Engineer: The target is the Methylated-DNA-[protein]-cysteine S-methyltransferase DNA binding domain-containing protein from Chloroflexota.

Target sequence: MSDSNRRRADHRHEQSAGSGKPPPLERRPLYERIYAVVRLIPRGQVATYGQIAEIVGGCTARMVGYAMAAAPDDVPWQRVVNAQGKVSPRANHWGAELQRQRLIEEGIEFDAEHRMDLARVRWSGPSREWLLEHGYPLEAGDLPPDHPPGWF

Starting minibinder: DDSEEEFARRIIRLIKRYLKRSKHAGDDDEEHEDAFIREMLEAAEEFLERNGIDNEEEFEDVFNFVFSEIRFFRAMMRARRRRRRRRRRR

A model of the two together, with the target as the first chain:
């Protein structure tokens, strides 16, 4: 009884639609900021989950993943990859094969170990002008979060 | 290893449930899709937590697998709905 109730309560508590914290899919403002950045990735280039999280700021690689799972059809989610640059075509893993095939169609080459050369195809990120115009951090990790005015 | 096998079986069960619910499609396709996404992500989170995985590289491996499977089956069901709508217009 109590263990079952706690699991249900914990599950419902995290999905307290209408009475508390919304489910992860109801975090649309953050997701829209993630999508705006991902739409900038040029065809034939990729970014890692961590790279997107750093660009957006205030989110984690995990949150980028949630956003990709829920992305509208016009978001090029296939261009967001893991830090290894590896998309393994495994039997019965149709999603990974779909991602790989889309990237091949975009001109990305995979080696015999199903790895792309991230040094060649990784997107360098949005321009500084774009980041300023849309209210994103200028550079993740290069500056302290509250650096003194006038440093840059 | 046994933990990874259990995770894979859970993912397959969630996919099968989504496909079944979508066979009765026509009422709340978006709600069924949202539930599927939520359930798949919860499974990933529970797997990561149960195995004490907080390494970013392993995080990305698990999430990339789950996200790509979510994307594939969403796309498949959306395509089925478009085909059903076209047939009804004929």

Analyst: All the structures and binding effects here are computational predictions, which only experiments could confirm.

Engineer: What does E60F do in the binder's third helix?

Analyst: Computed binding goes down, so the starting design remains the incumbent. E60 rests against the target's Y49 and N82 and hydrogen-bonds to the backbone of A83. Phenylalanine cannot make that bond, which may explain the loss, although the variant has no reliable placement on the target.

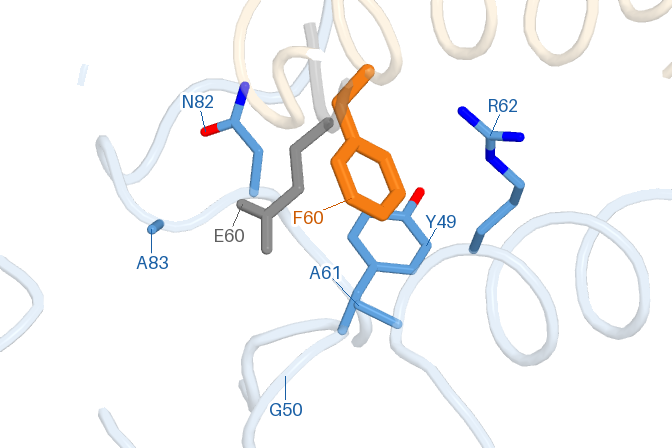
E60F near target Y49, G50, A61, R62, N82 and A83, with the old side chain gray, the new one orange and target residues blue. Throughout, dashed lines are the polar contacts of just the one model drawn; the discussion ignores those that don't recur across predictions.

Engineer: How about F63V with R78N, on the same helix?

Analyst: The pair is predicted to be damaging. F63 lies against target R62 and Y66, while R78 forms a salt bridge with target D73. Valine offers less surface and asparagine has no charge. Either could matter, but the new binding arrangement is uncertain and their effects cannot be separated.

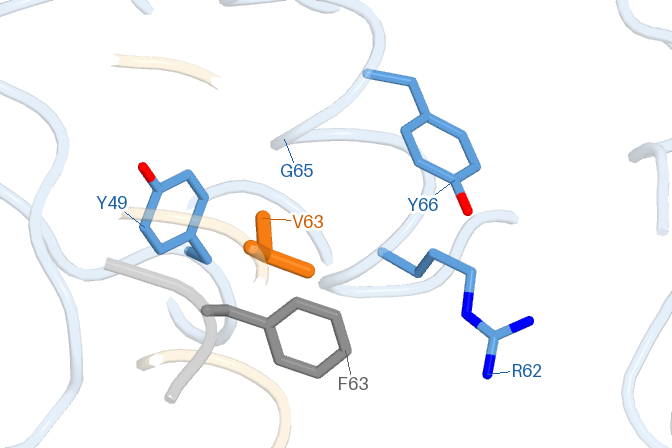
F63V with target Y49, R62, G65 and Y66.

Engineer: And two tyrosines in that helix, E57Y and D61Y?

Analyst: They are predicted to be tolerated, and the incumbent stays. Hydrogen bonds from E57 to target Q84 and from D61 to target N82 disappear, with Y61 only grazing N82. Meanwhile, the binder's first helix picks up contacts with target R90, N92 and H93, which may compensate.

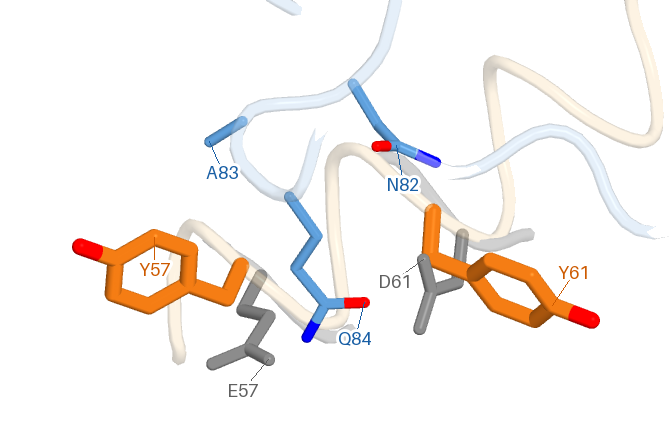
E57Y and D61Y with target N82, A83 and Q84.

Engineer: What happens with E56V?

Analyst: This variant is predicted to bind more weakly. E56, in the third helix, only brushes target A61, and the valine variant has no dependable docking position. Such a faint original contact does not explain the decline.

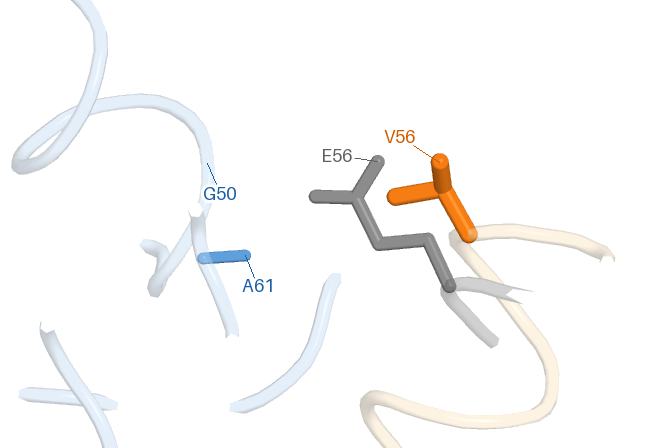
E56V with target G50 and A61.

Engineer: What about E45W in the second helix and F65L in the third?

Analyst: The predicted effect is negative. E45 makes a salt bridge with target R62 and a hydrogen bond to Y66, while F65 touches target H93. Tryptophan replaces a charge with bulk, and leucine removes an aromatic ring. With no trustworthy model of the new complex, either remains a possible cause.

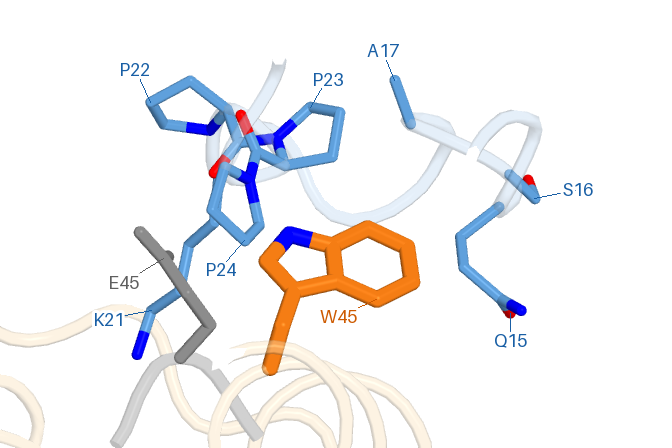
E45W with target Q15, S16, A17, K21, P22, P23 and P24.

Engineer: How does E60Q fare alongside F72H?

Analyst: Computed binding falls, and the binder's placement becomes unclear. Glutamine keeps roughly the shape of E60, which meets target Y49, N82 and A83, but drops its charge. Histidine puts a smaller, more polar ring where F72 covers target W94, G95 and L98. Neither mutation can be blamed alone.

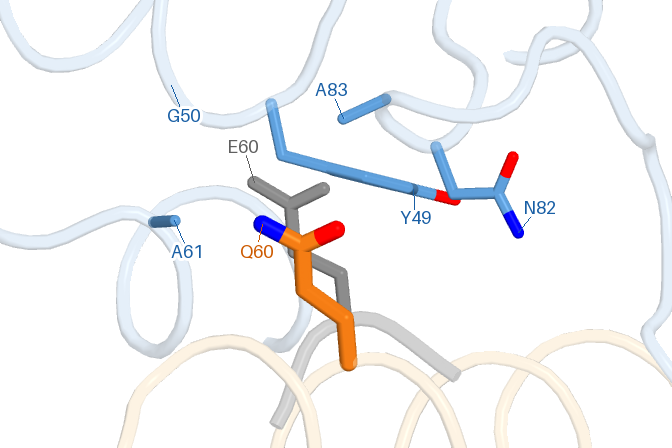
E60Q with target Y49, G50, A61, N82 and A83.

Engineer: What about reversing a charge with E56K?

Analyst: That is predicted to be damaging, with no convincing bound arrangement. Both valine and lysine lose to glutamate here, so the negative charge may be useful, though its glancing contact with target A61 does not show why.

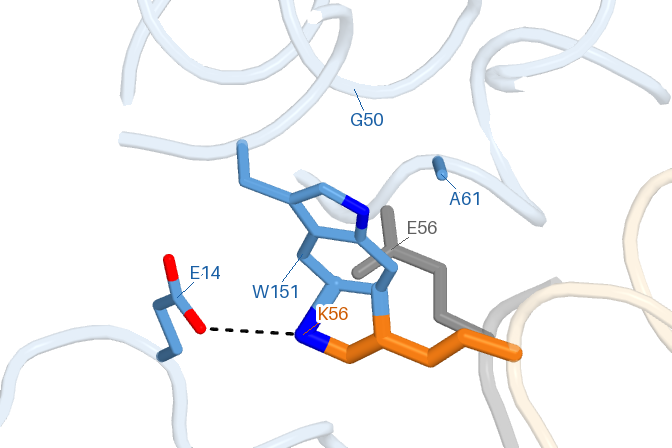
E56K with target E14, G50, A61 and W151.

Engineer: And N64F with R74E, both in the third helix?

Analyst: Weaker binding is predicted, so the starting design is still the incumbent. N64 hydrogen-bonds to target Y49, and R74 to the target backbone at A69 and A71. Phenylalanine lacks the polar group, and glutamate cannot donate hydrogen bonds to backbone carbonyls. These are possible reasons only, since the variant cannot be placed reliably.

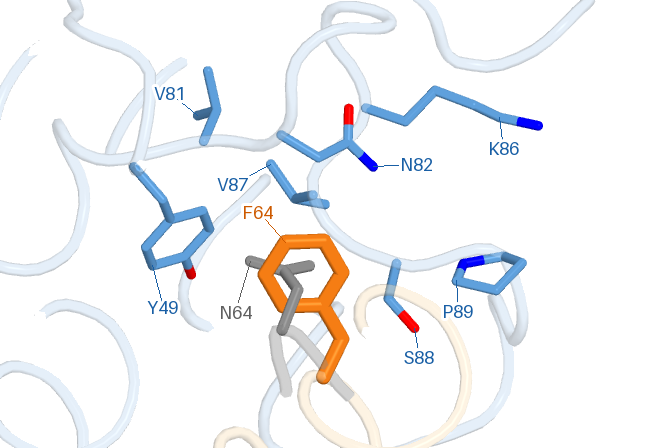
N64F with target Y49, V81, N82, K86, V87, S88 and P89.

Engineer: What does A8H do in the first helix?

Analyst: Computed binding goes up sharply, and this variant becomes the incumbent. Alanine makes no consistent contact, whereas histidine reaches target R90 with a hydrogen bond and leans on H93. Along the same helix, I12 now meets target N92, and I15 and K16 meet target W94, although binder F73 leaves it. The longer, polar side chain seems to help anchor the first helix at the interface.

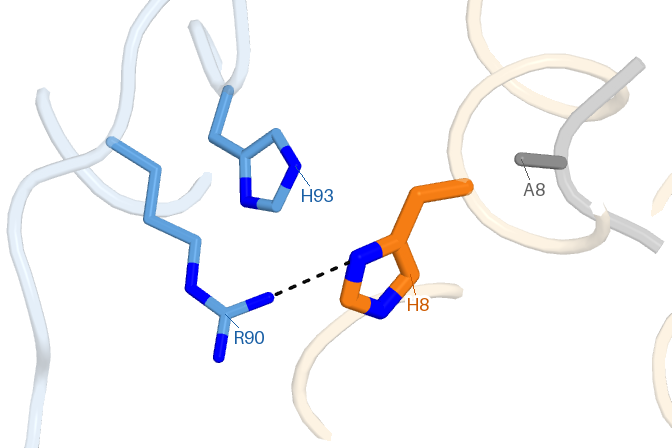
A8H with target R90 and H93.

Engineer: With H8 in place, what comes of S68V and R71Q?

Analyst: These third-helix mutations are predicted to be advantageous, and both are carried forward. S68 touches target G95 and hydrogen-bonds to the A96 backbone. Valine gives up that bond but nestles among target W77, G95, A96 and Q99, suggesting a site suited to a small nonpolar group.

Q71 loses arginine's salt bridge to target D73, yet stays against W77 and bonds to the target backbone at M68 and A69. Elsewhere, binder E4 gains a salt bridge with target R90. The improvement belongs to the pair.

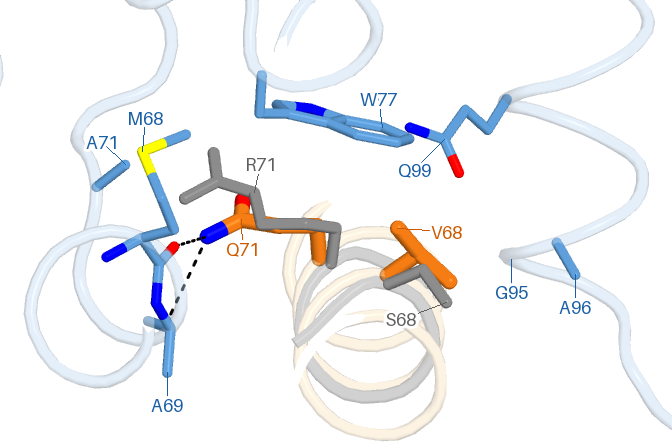
S68V and R71Q with target M68, A69, A71, W77, G95, A96 and Q99.

Engineer: How does E4L compare?

Analyst: Computed binding is essentially unchanged, so the incumbent keeps E4. Leucine loses the salt bridge to target R90 and finds no lasting partner. Farther along the first helix, H8 regains target H93, and I15 and K16 regain target W94, perhaps balancing the loss.

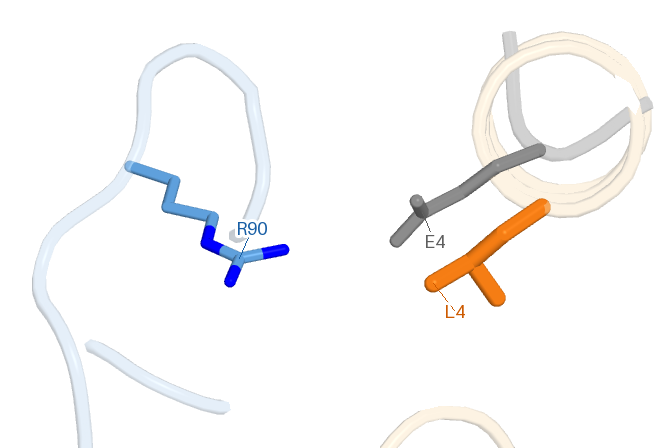
E4L with target R90.

Engineer: What about E60K?

Analyst: The predicted effect is strongly negative. Lysine only skims target A83, losing glutamate's backbone hydrogen bond there and its contacts with Y49 and N82. Binder E57 also loses its bond to target Q84. Every variant replacing E60 has fared worse, which suggests that this site prefers an acidic hydrogen-bond acceptor.

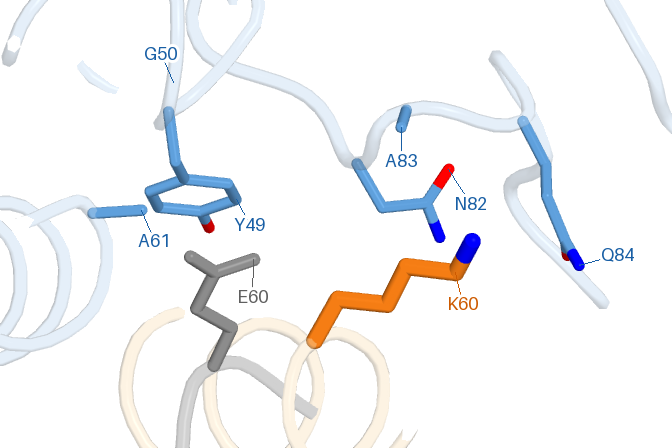
E60K with target Y49, G50, A61, N82, A83 and Q84.

Engineer: And N64H together with R74K?

Analyst: This variant is predicted to bind more tightly and becomes the incumbent. H64 preserves asparagine's hydrogen bonds to target Y49 and Q99, while its ring adds contact with V81. K74 keeps the backbone bond to target A71, loses the one to A69, and gains a salt bridge with D73.

Unlike N64F with R74E, this pair retains hydrogen bonding at one position and positive charge at the other. That may account for the difference, though neither mutation is isolated.

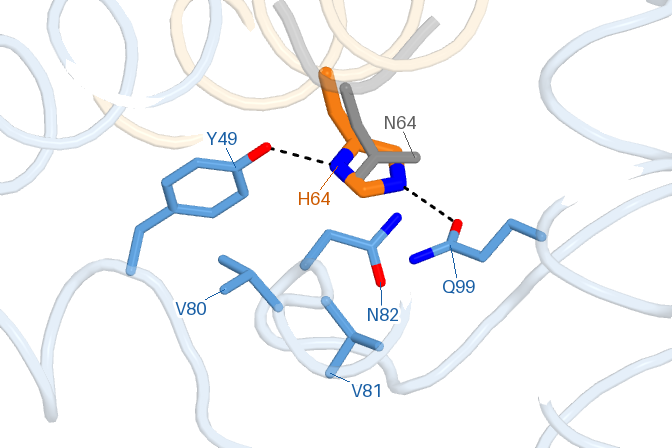
N64H with target Y49, V80, V81, N82 and Q99.

Engineer: What follows from I15Y and H64F?

Analyst: Computed binding goes down. Y15 does not maintain isoleucine's contact with target W94. F64 still touches target Y49 but cannot hydrogen-bond to it or to Q99. The binder also shifts, and H8 loses its bond to target R90. Both variants containing F64 fare worse, consistent with a preference for polarity there, but each carries a second mutation.

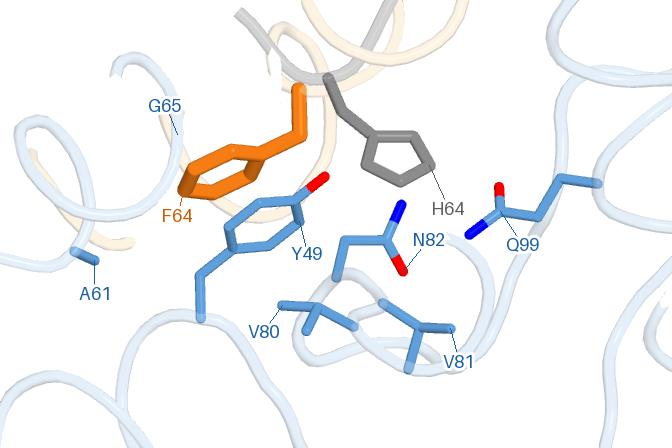
H64F with target Y49, A61, G65, V80, V81, N82 and Q99.

Engineer: How about L41I in the second helix, plus Q71I?

Analyst: The combination is predicted to be damaging. Binder position 41 trades contact with target A69 for P24 and Y66. I71 remains against target W77 but lacks glutamine's hydrogen bond to the M68 backbone. The cost could come from that missing bond, the altered fit at 41, or both.

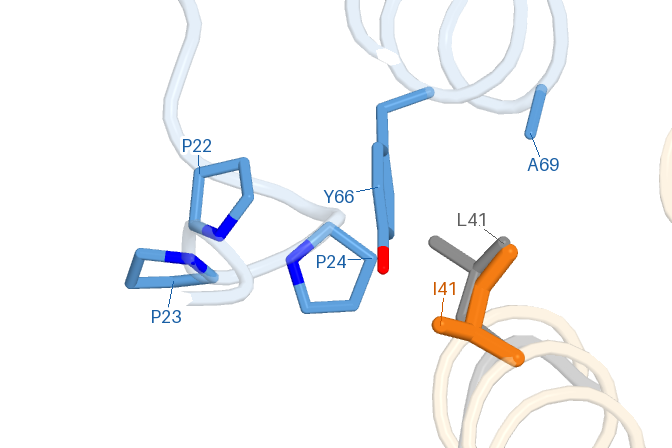
L41I with target P22, P23, P24, Y66 and A69.

Engineer: What do I15L and E45G do together?

Analyst: They are predicted to be tolerated, without displacing the incumbent. Leucine preserves the contact with target W94, as a similar nonpolar side chain might. Glycine loses the hydrogen bond to target Y66 and scarcely reaches G20. That bond appears dispensable here, though new contacts, including one from binder E60 to the target G50 backbone, may offset its loss.

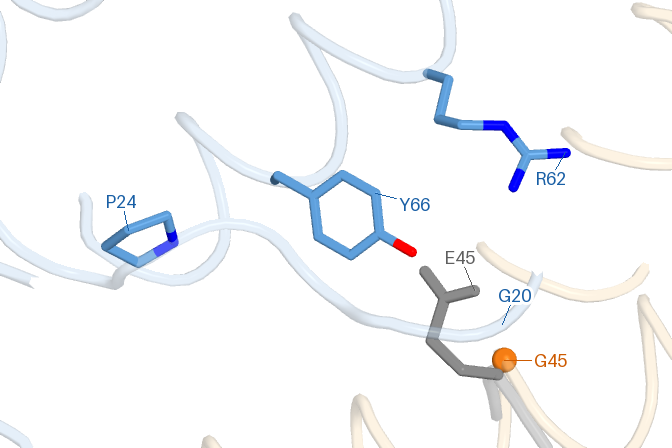
E45G with target G20, P24, R62 and Y66.

Engineer: And F67A in the third helix?

Analyst: The predicted effect is neutral, and F67 stays. Its ring lies against target M68 and W77, whereas alanine touches target M68 and A69. Binder E56 and E60 gain hydrogen bonds to the target backbone, while H8 and H64 lose theirs to target R90 and Y49, respectively. The large ring seems unnecessary in this setting.

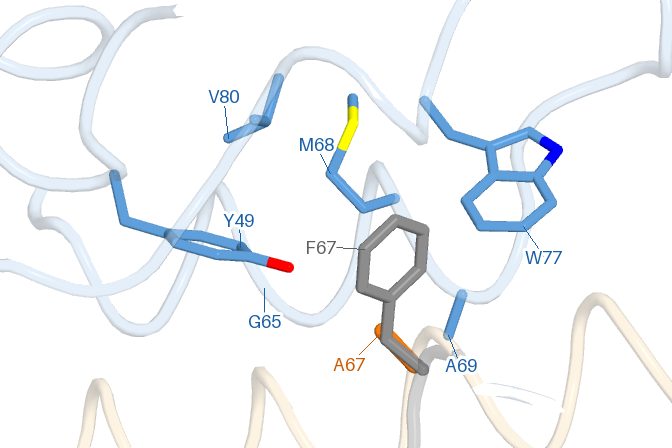
F67A with target Y49, G65, M68, A69, W77 and V80.

Engineer: Which design comes out best overall?

Analyst: The incumbent carrying A8H, N64H, S68V, R71Q and R74K. It is predicted to bind far more tightly than the start, with a confidently modelled interface.

Final sequence: DDSEEEFHRRIIRLIKRYLKRSKHAGDDDEEHEDAFIREMLEAAEEFLERNGIDNEEEFEDVFHFVFVEIQFFKAMMRARRRRRRRRRRR

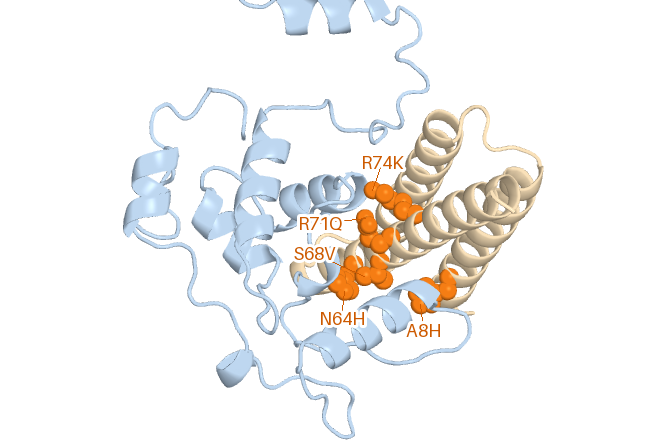
The final complex, with the target pale blue, the binder pale orange and side chains that differ from the start as orange spheres.

Engineer: So what does this target want from a binder?

Analyst: The predictions favor an interface carried by the third helix and supported by the first. The clearest single-mutation evidence is for histidine at binder position 8, reaching target R90 and H93, and glutamate at 60, meeting target Y49, N82 and the A83 backbone.

Paired mutations point to a hydrogen-bonding ring at 64 for target Y49 and Q99, a small nonpolar side chain at 68 beside target W77, a hydrogen-bond donor at 71, and a positive charge at 74 near target D73. Binder I12, I15 and F72 supply nonpolar contacts with target W94.

The predictions argue against replacing E60 or E56 and, less certainly, against nonpolar residues at 64 or 71, an acid at 74, or losing the binder's phenylalanines at 63, 65 and 72. Positions 4, 57, 61 and 67 appear more forgiving, at least for the substitutions considered.